# Editing a minibinder against a DUF7674 protein

A protein surface that mixes histidines, acidic side chains and exposed hydrocarbon poses a chemical problem. A binder must cover the nonpolar groups while finding partners for the polar ones it takes away from water. The target here, a DUF7674 domain-containing protein from Paenibacillaceae, presents such a surface, built mostly from helices with a short stretch of loop.

Target sequence (possibly one domain of the protein): MDYEELINYLLIQFPSLKEEYLENEHMHGLPHCVYETILVPEIEVWCKTKNDNNLVKLSDFLEELLLSDDSKIKEVVNVSVLEPIVLGSKDIIPYLSRHLHEVSQQELDYWQKRYSINDN

Starting binder, 89 residues: PSPEEQKQARLKELRKEAVKALQPHIKEMDDNVLMHAQLYILRSEDEEALKEFIKILEEEKDIDKMQEKLKKLMIENPPEKGFDAEKLN

The two are predicted to dock like this:
Amino acid sequence: MDYEELINYLLIQFPSLKEEYLENEHMHGLPHCVYETILVPEIEVWCKTKNDNNLVKLSDFLEELLLSDDSKIKEVVNVSVLEPIVLGSKDIIPYLSRHLHEVSQQELDYWQKRYSINDN
Amino acid sequence: PSPEEQKQARLKELRKEAVKALQPHIKEMDDNVLMHAQLYILRSEDEEALKEFIKILEEEKDIDKMQEKLKKLMIENPPEKGFDAEKLN
Repeated sequence: MDYEELINYLLIQFPSLKEEYLENEHMHGLPHCVYETILVPEIEVWCKTKNDNNLVKLSDFLEELLLSDDSKIKEVVNVSVLEPIVLGSKDIIPYLSRHLHEVSQQELDYWQKRYSINDN
Repeated sequence: PSPEEQKQARLKELRKEAVKALQPHIKEMDDNVLMHAQLYILRSEDEEALKEFIKILEEEKDIDKMQEKLKKLMIENPPEKGFDAEKLN
């Protein structure tokens, strides 16, 4: 899977995001914008409503992307999903971490450590 | 609405305008500049910097000059969090 396929792959895996994506035509072709502004808010909702079915799908999805040979794909997950969660959604991290696979959890731990000095 | 809510509303509109201004350049921009441009738009809270960002995208016709102006702007006016300006060099 290529970087240019990231948006389509997201919408195939999570069809409920499609309406918000189509309403935001200006973001077409910009995976960093789409993931940070459309996916991340839904992750917050899934954690707060304890939607475990979607969180299991999400954990598989994120782990698959982080195992890609394409560094641009791995960067979208890191800087457009995990970093924004650490910066703005710390309260969901304990619940989200219950679902994450090994590589995803390692990357989330990196971002938590990078920003933890400012929180204490 | 509060002053902070008014600022966030202005930022939301500026960010939408900046993403629209970025669109015509996506296929010709350097990958590293394009990635940082997306992060900058989403994370900057400096309204004047975002206005200048839009102006550069709309007015500079030379893609190389446009990218150099964007890099300089982002390095000199970095967002407070979530932006590593040194990776633009």

All structures and binding changes described here are computed predictions, not experimental observations. Each candidate is made from, and compared with, the best design so far, called the baseline. Edits always refer to binder residues.

## Candidate 1: L22I/Q23K

L22I/Q23K underperforms the starting design in silico. Both positions lie in the binder's first helix. Isoleucine still touches target L30, as leucine did. Q23 hydrogen-bonds to the backbone of target H26 and H28, whereas lysine reaches that of E25 and H26. Elsewhere, binder V19 loses target M27 and binder Q38 gains a hydrogen bond to target Y3. The altered backbone bonding may be a poorer fit, but the two edits cannot be judged separately.

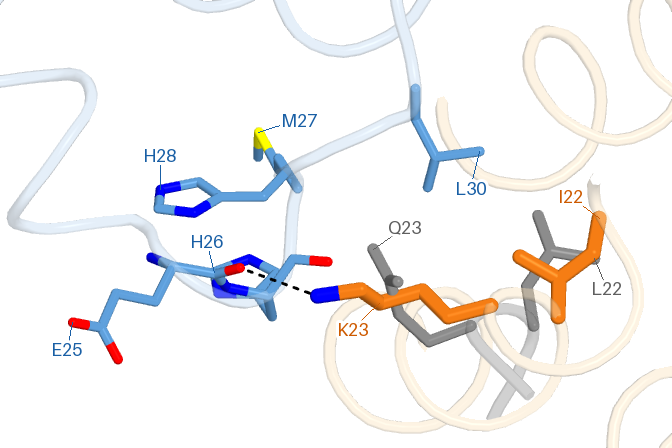
L22I/Q23K beside target E25, H26, M27, H28 and L30, with old side chains gray, new ones orange and target residues blue. Only one of the repeated predictions is pictured each time, with dashes for its possible hydrogen bonds; the text goes by what most predictions agree on, which may be fewer bonds.

## Candidate 2: K81Q

K81Q performs on a par with the baseline. This loop residue rests against target L87 as either lysine or glutamine. A leucine offers no partner for a charge, so the methylene groups common to both side chains probably suffice. The edit is not kept.

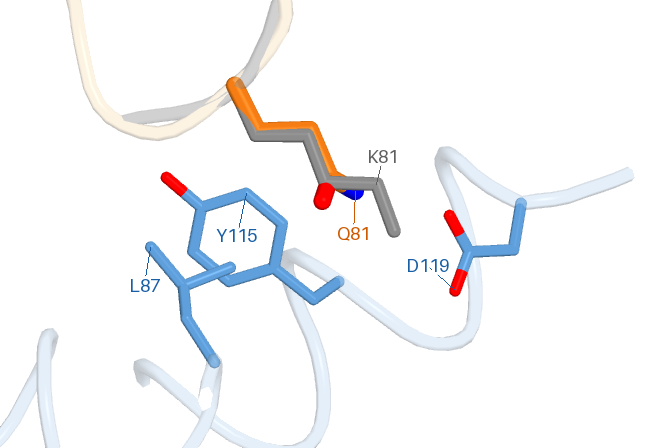
K81Q with target L87, Y115 and D119.

## Candidate 3: R43Y

With R43Y, the design underperforms by a wide margin. From the second helix, R43 forms salt bridges with target E36 and E83 and hydrogen-bonds to the backbone of V79. Tyrosine contacts and hydrogen-bonds to E36 alone. Binder D84 also loses its salt bridge to target R114, although binder Q38 picks up target Y3. A neutral ring seems a poor substitute for a charged group that can serve several acceptors at once.

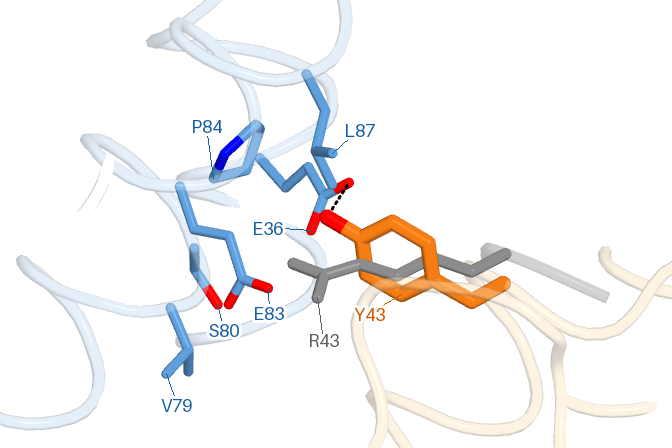
R43Y among target E36, V79, S80, E83, P84 and L87.

## Candidate 4: Q38R/R43N

Q38R/R43N also underperforms severely, and the model cannot place it on the target with confidence. In the baseline, Q38 of the second helix lies against target L30, H32 and C33, hydrogen-bonding to the H32 side chain and to the backbone of H32 and C33. Arginine may be too long for that niche, and asparagine lacks the reach and charge of R43. Either edit could be responsible.

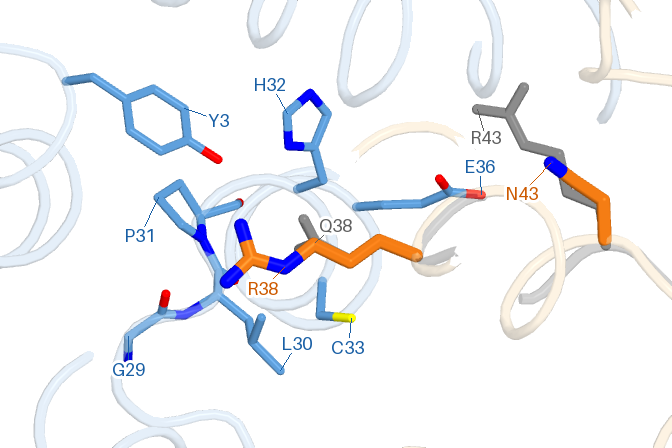
Q38R/R43N laid onto the earlier design's pose, near target Y3, L30, H32, C33 and E36.

## Candidate 5: L39F/D84E

The L39F/D84E pair heavily underperforms in silico. L39, in the second helix, touches target V79; phenylalanine keeps that contact and adds H32. In the loop, E84 preserves the salt bridge that D84 makes with target R114. Binder L42, however, loses target T37. The larger ring may disturb the seating of the helix, but the contacts do not clearly explain so large a drop, and neither edit is tested alone.

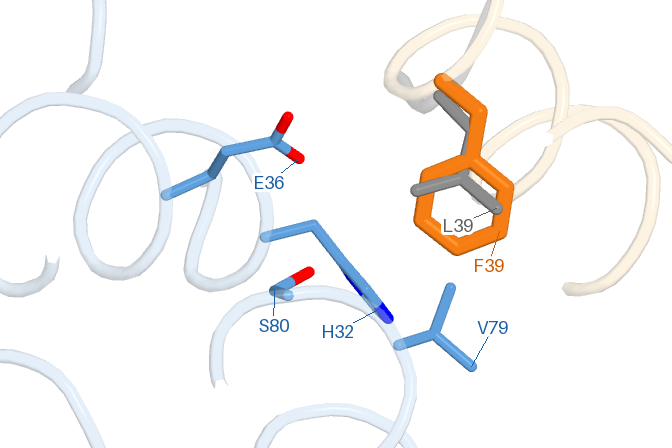
L39F with target H32, E36, V79 and S80.

## Candidate 6: Q38A

On its own, Q38A greatly underperforms the baseline, leaving no reliable model of the complex. Alanine has no amide to bond with target H32 and C33, and little bulk to set against L30. This single edit suggests that Q38 helps fix the binder's position.

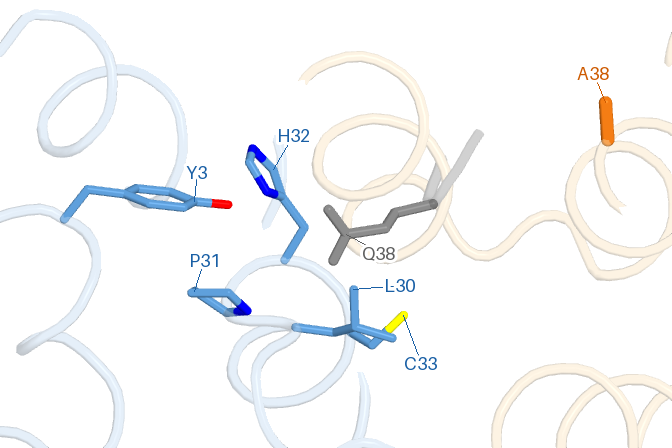
Q38A laid onto the earlier design's pose, beside target Y3, L30, P31, H32 and C33.

## Candidate 7: E28T/E80K

E28T/E80K outperforms the starting design in silico and becomes the baseline. Neither position 28, in the first helix, nor position 80, in a loop, touches the target consistently before or after editing, so direct contacts do not explain the gain. The pair makes the binder less negative, which might suit an acidic target, but that is conjecture, and neither edit can be credited individually.

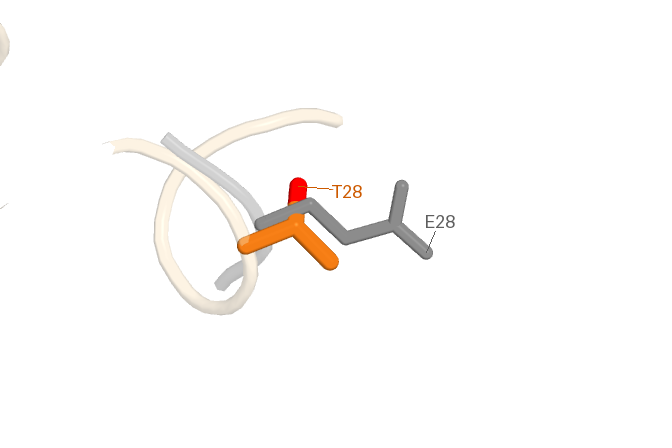
E28T, with no target residue close enough to draw.

## Candidate 8: V19N

Adding V19N gives a design that outperforms the new baseline. Valine, in the first helix, touches target H26 and M27; asparagine touches H26 and L30. Binder Q23 gains a hydrogen bond to the backbone of target E25, while binder Q38 lets go of target C33 and binder L42 of target T37. A small polar residue may let the helix settle more favorably against the target's H26–L30 stretch, even at the cost of contacts elsewhere. The baseline now carries V19N/E28T/E80K.

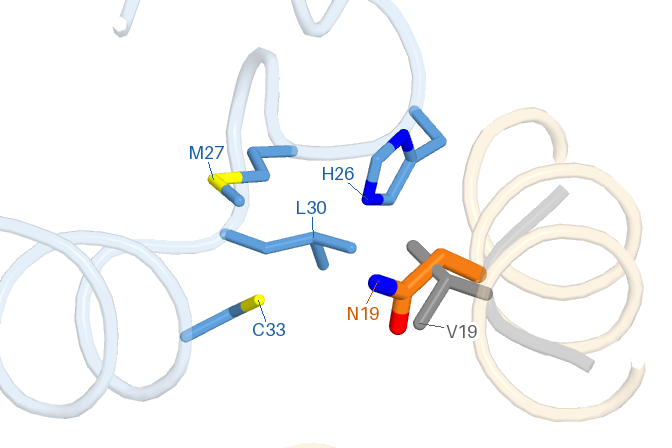
V19N with target H26, M27, L30 and C33.

## Candidate 9: M35K

M35K neither outperforms nor underperforms the baseline. Like methionine, lysine extends from the second helix to lie against target H32 and E75, and it adds a salt bridge to E75. Meanwhile, binder Q38 loses the hydrogen bonds it makes in this baseline to target Y3 and the H32 side chain. The gain and losses may cancel, and M35 stays.

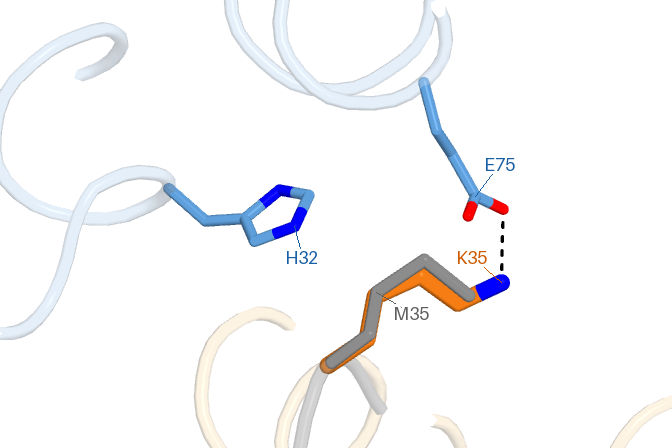
M35K beside target H32 and E75.

## Candidate 10: K16I

A single edit in the first helix, K16I, underperforms sharply. Lysine lies against target H26, and isoleucine touches both H26 and E25, so lost contacts do not account for the result. A flexible, positive side chain plausibly suits the neighborhood of an acidic residue better than a branched hydrocarbon does.

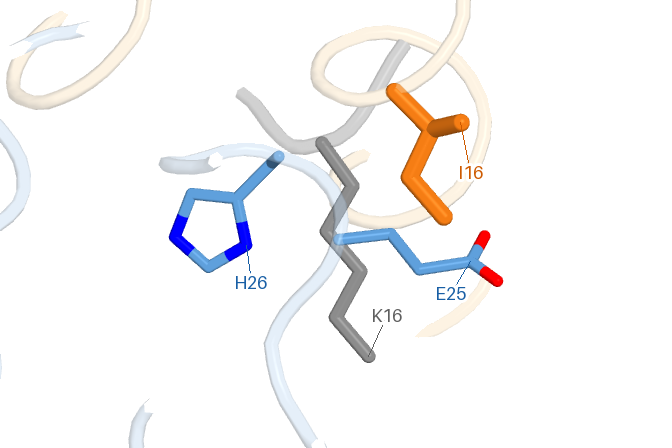
K16I beside target E25 and H26.

## Candidate 11: F53M

F53M leaves predicted performance about where it was. The position is in the third helix, and neither residue makes a lasting contact with the target. One hydrophobic side chain appears able to stand in for the other, but the edit is not carried forward.

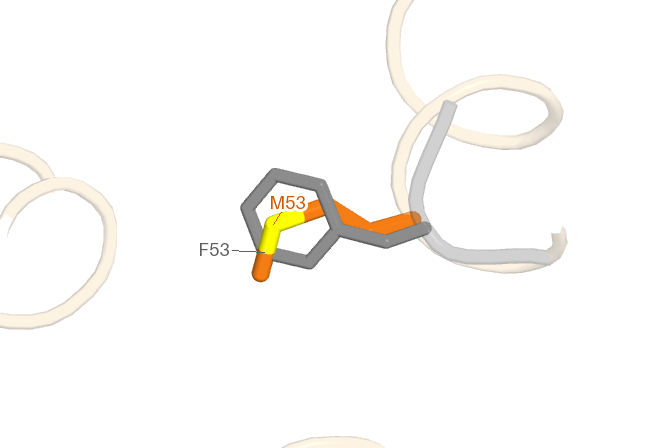
F53M, with no target residue near enough to show.

## Candidate 12: N19D/Q38Y

In silico, N19D/Q38Y underperforms drastically, and its binding position becomes uncertain. Aspartate puts a negative charge where N19 meets target H26 and L30. Tyrosine replaces the slim amide that bonds to target Y3 and H32 with a bulky ring. The earlier Q38A result makes position 38 a reasonable suspect, though N19D may contribute too.

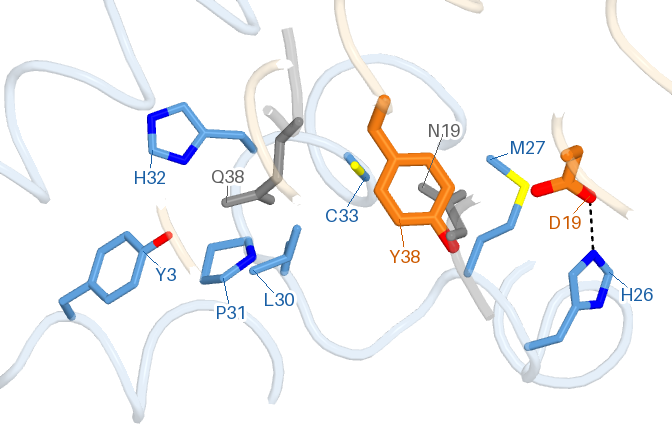
N19D/Q38Y with target Y3, H26, M27, L30, P31, H32 and C33.

## Candidate 13: K16I/E17A

K16I/E17A underperforms the baseline by a large margin. I16 keeps lysine's contact with target H26, and its helical neighbor at 17 has no stable target contact as glutamate or alanine. Binder Q23 loses its hydrogen bond to the target E25 backbone and its close fit against H26. Since K16I alone carries a large penalty, it is the likely cause, and E17A does not rescue it.

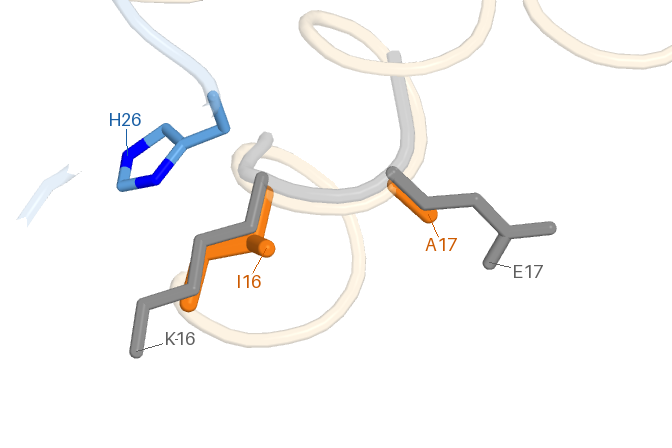
K16I/E17A near target H26.

## Candidate 14: E13A/D30E

The model rates E13A/D30E about level with the baseline. Position 13, in the first helix, and position 30, in a loop, stay out of regular contact with the target. A hydrogen bond appears between the backbone of binder G82 and target Y115, without evident benefit. Removing an acidic residue is thus no guarantee of improvement, and neither edit is kept.

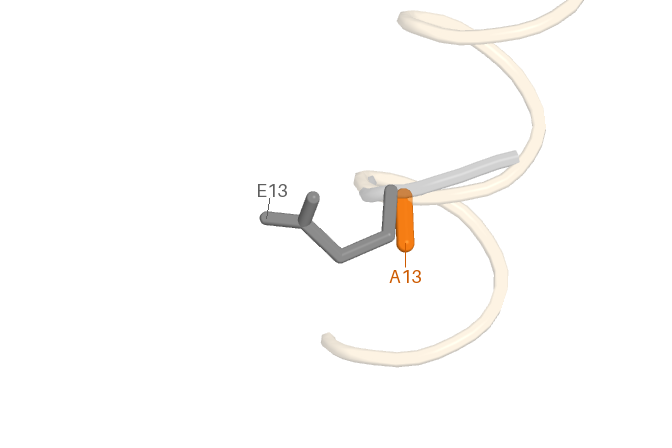
E13A, with no target residue within drawing range.

## Candidate 15: R43D

Reversing a charge with R43D produces a candidate that strongly underperforms. The salt bridges to target E36 and E83 disappear, as does the bond to the V79 backbone, and the new carboxylate sits close to that of E36. Binder Q23 also loses its close fit against target H26. Repulsion probably adds to the cost, but neutral tyrosine fares badly too, so the shared explanation appears to be the loss of arginine's interactions.

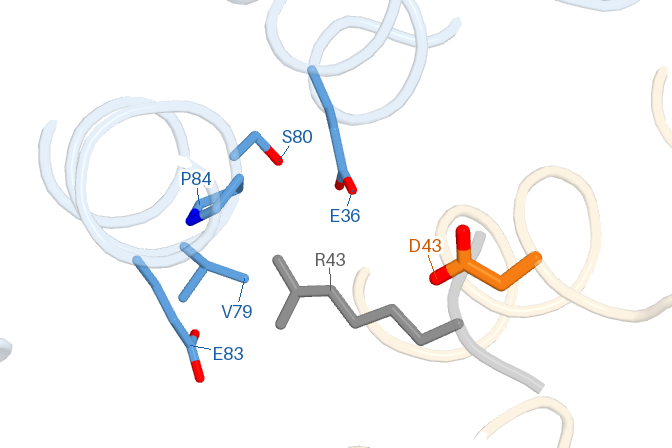
R43D facing target E36, V79, S80, E83 and P84.

## Candidate 16: M66Q

M66Q roughly matches the baseline in silico. This fourth-helix position has no persistent target contact with either side chain, which is consistent with its indifference to a more polar residue. Methionine is retained.

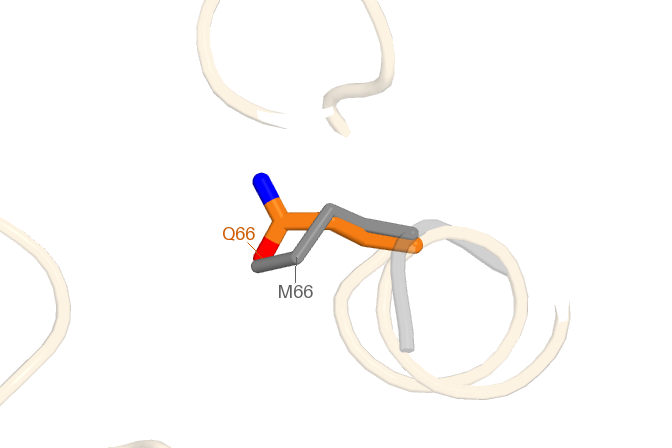
M66Q, with no target residue close enough to appear.

## Candidate 17: Q38G

Q38G underperforms markedly, with no dependable bound arrangement. Glycine removes the side chain that bonds to target Y3 and H32 and covers L30. It also tends to destabilize helices, which may compound the loss.

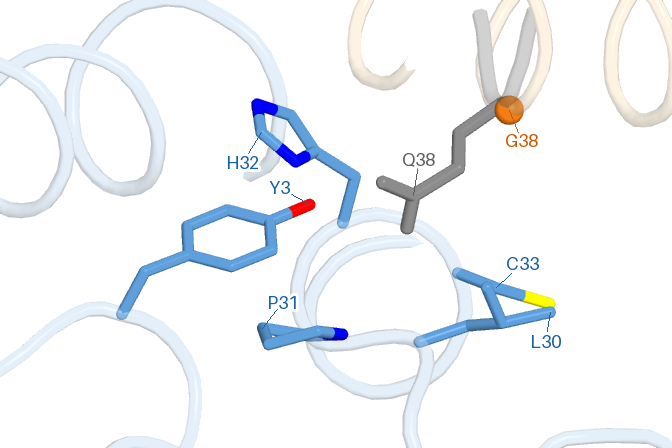
Q38G with target Y3, L30, P31, H32 and C33.

## Candidate 18: L22V/L42A

Shortening two leucines in L22V/L42A yields a design that underperforms badly. L22 lies against target L30, which valine only grazes. L42, in the second helix, covers target C33 and E36, whereas alanine makes just a glancing contact with E36. Binder Q38 exchanges its bond to target Y3 for one to the C33 backbone, and binder K87 approaches the similarly charged target R114. Looser packing is a likely cause, though its division between the edits is unknown.

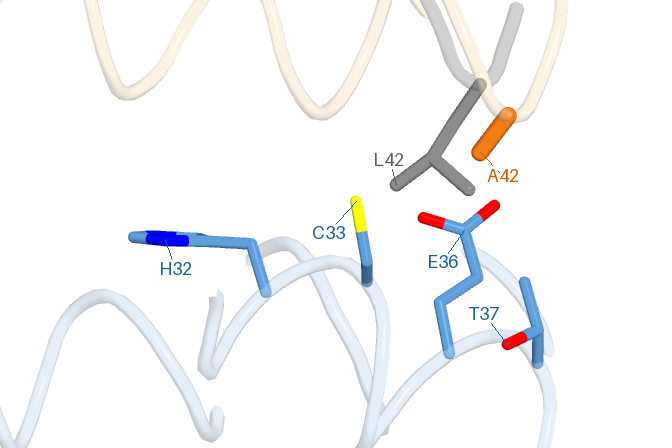
L42A beside target H32, C33, E36 and T37.

## Candidate 19: Q38A

Made on the V19N/E28T/E80K baseline, Q38A underperforms plainly, though less severely than on the starting design. This time the model places the binder, and alanine touches target H32. The hydrogen bonds to Y3 and H32 and the contact with L30 are gone. The accumulated edits may help the rest of the interface tolerate the loss, but glutamine remains preferred.

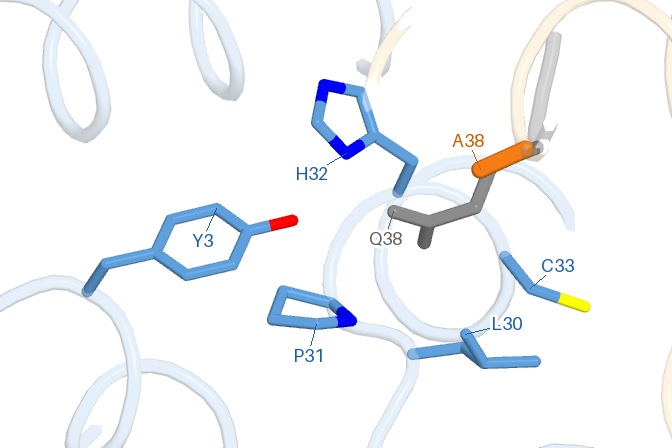
Q38A with target Y3, L30, P31, H32 and C33.

## The resulting design: V19N/E28T/E80K

The best design is candidate 8, which carries V19N/E28T/E80K. It far outperforms the starting design in silico, and its interface is predicted with confidence.

Final sequence: PSPEEQKQARLKELRKEANKALQPHIKTMDDNVLMHAQLYILRSEDEEALKEFIKILEEEKDIDKMQEKLKKLMIENPPKKGFDAEKLN

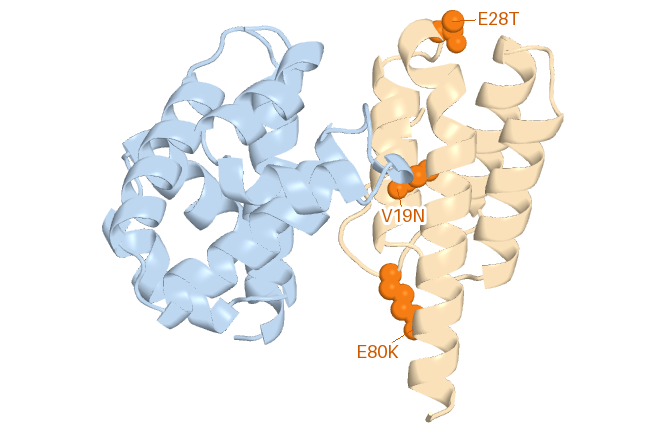
The final complex, with the target pale blue, the binder pale orange and side chains that differ from the start as orange spheres.

## What this target asks of a binder

The predictions favor an interface carried by two binder helices. On the second, the clearest preferences are glutamine at 38, whose amide bonds to target Y3 and H32, and arginine at 43, which engages target E36, E83 and the V79 backbone. Leucines at 39 and 42 cover target V79, C33 and E36. Position 35 accepts either methionine or lysine against target H32 and E75, and binder D31 pairs with target K72, although that pairing is untested.

On the first helix, the predictions favor lysine over isoleucine at 16 and asparagine over valine at 19, both beside target H26. Binder K20 also touches that histidine, Q23 bonds to the backbone of target E25, H26 and H28, and L22 and I26 cover target L30. Away from the contacts, the E28T/E80K pair is favored for reasons that remain uncertain.

The predictions argue most directly against shrinking Q38, replacing R43 with a neutral ring or an acid, and putting isoleucine at 16. Bulkier residues at 38 or 39, shorter ones at 22 or 42, aspartate at 19 and lysine at 23 also appear in underperforming candidates, but only alongside other edits, so those cautions are less certain.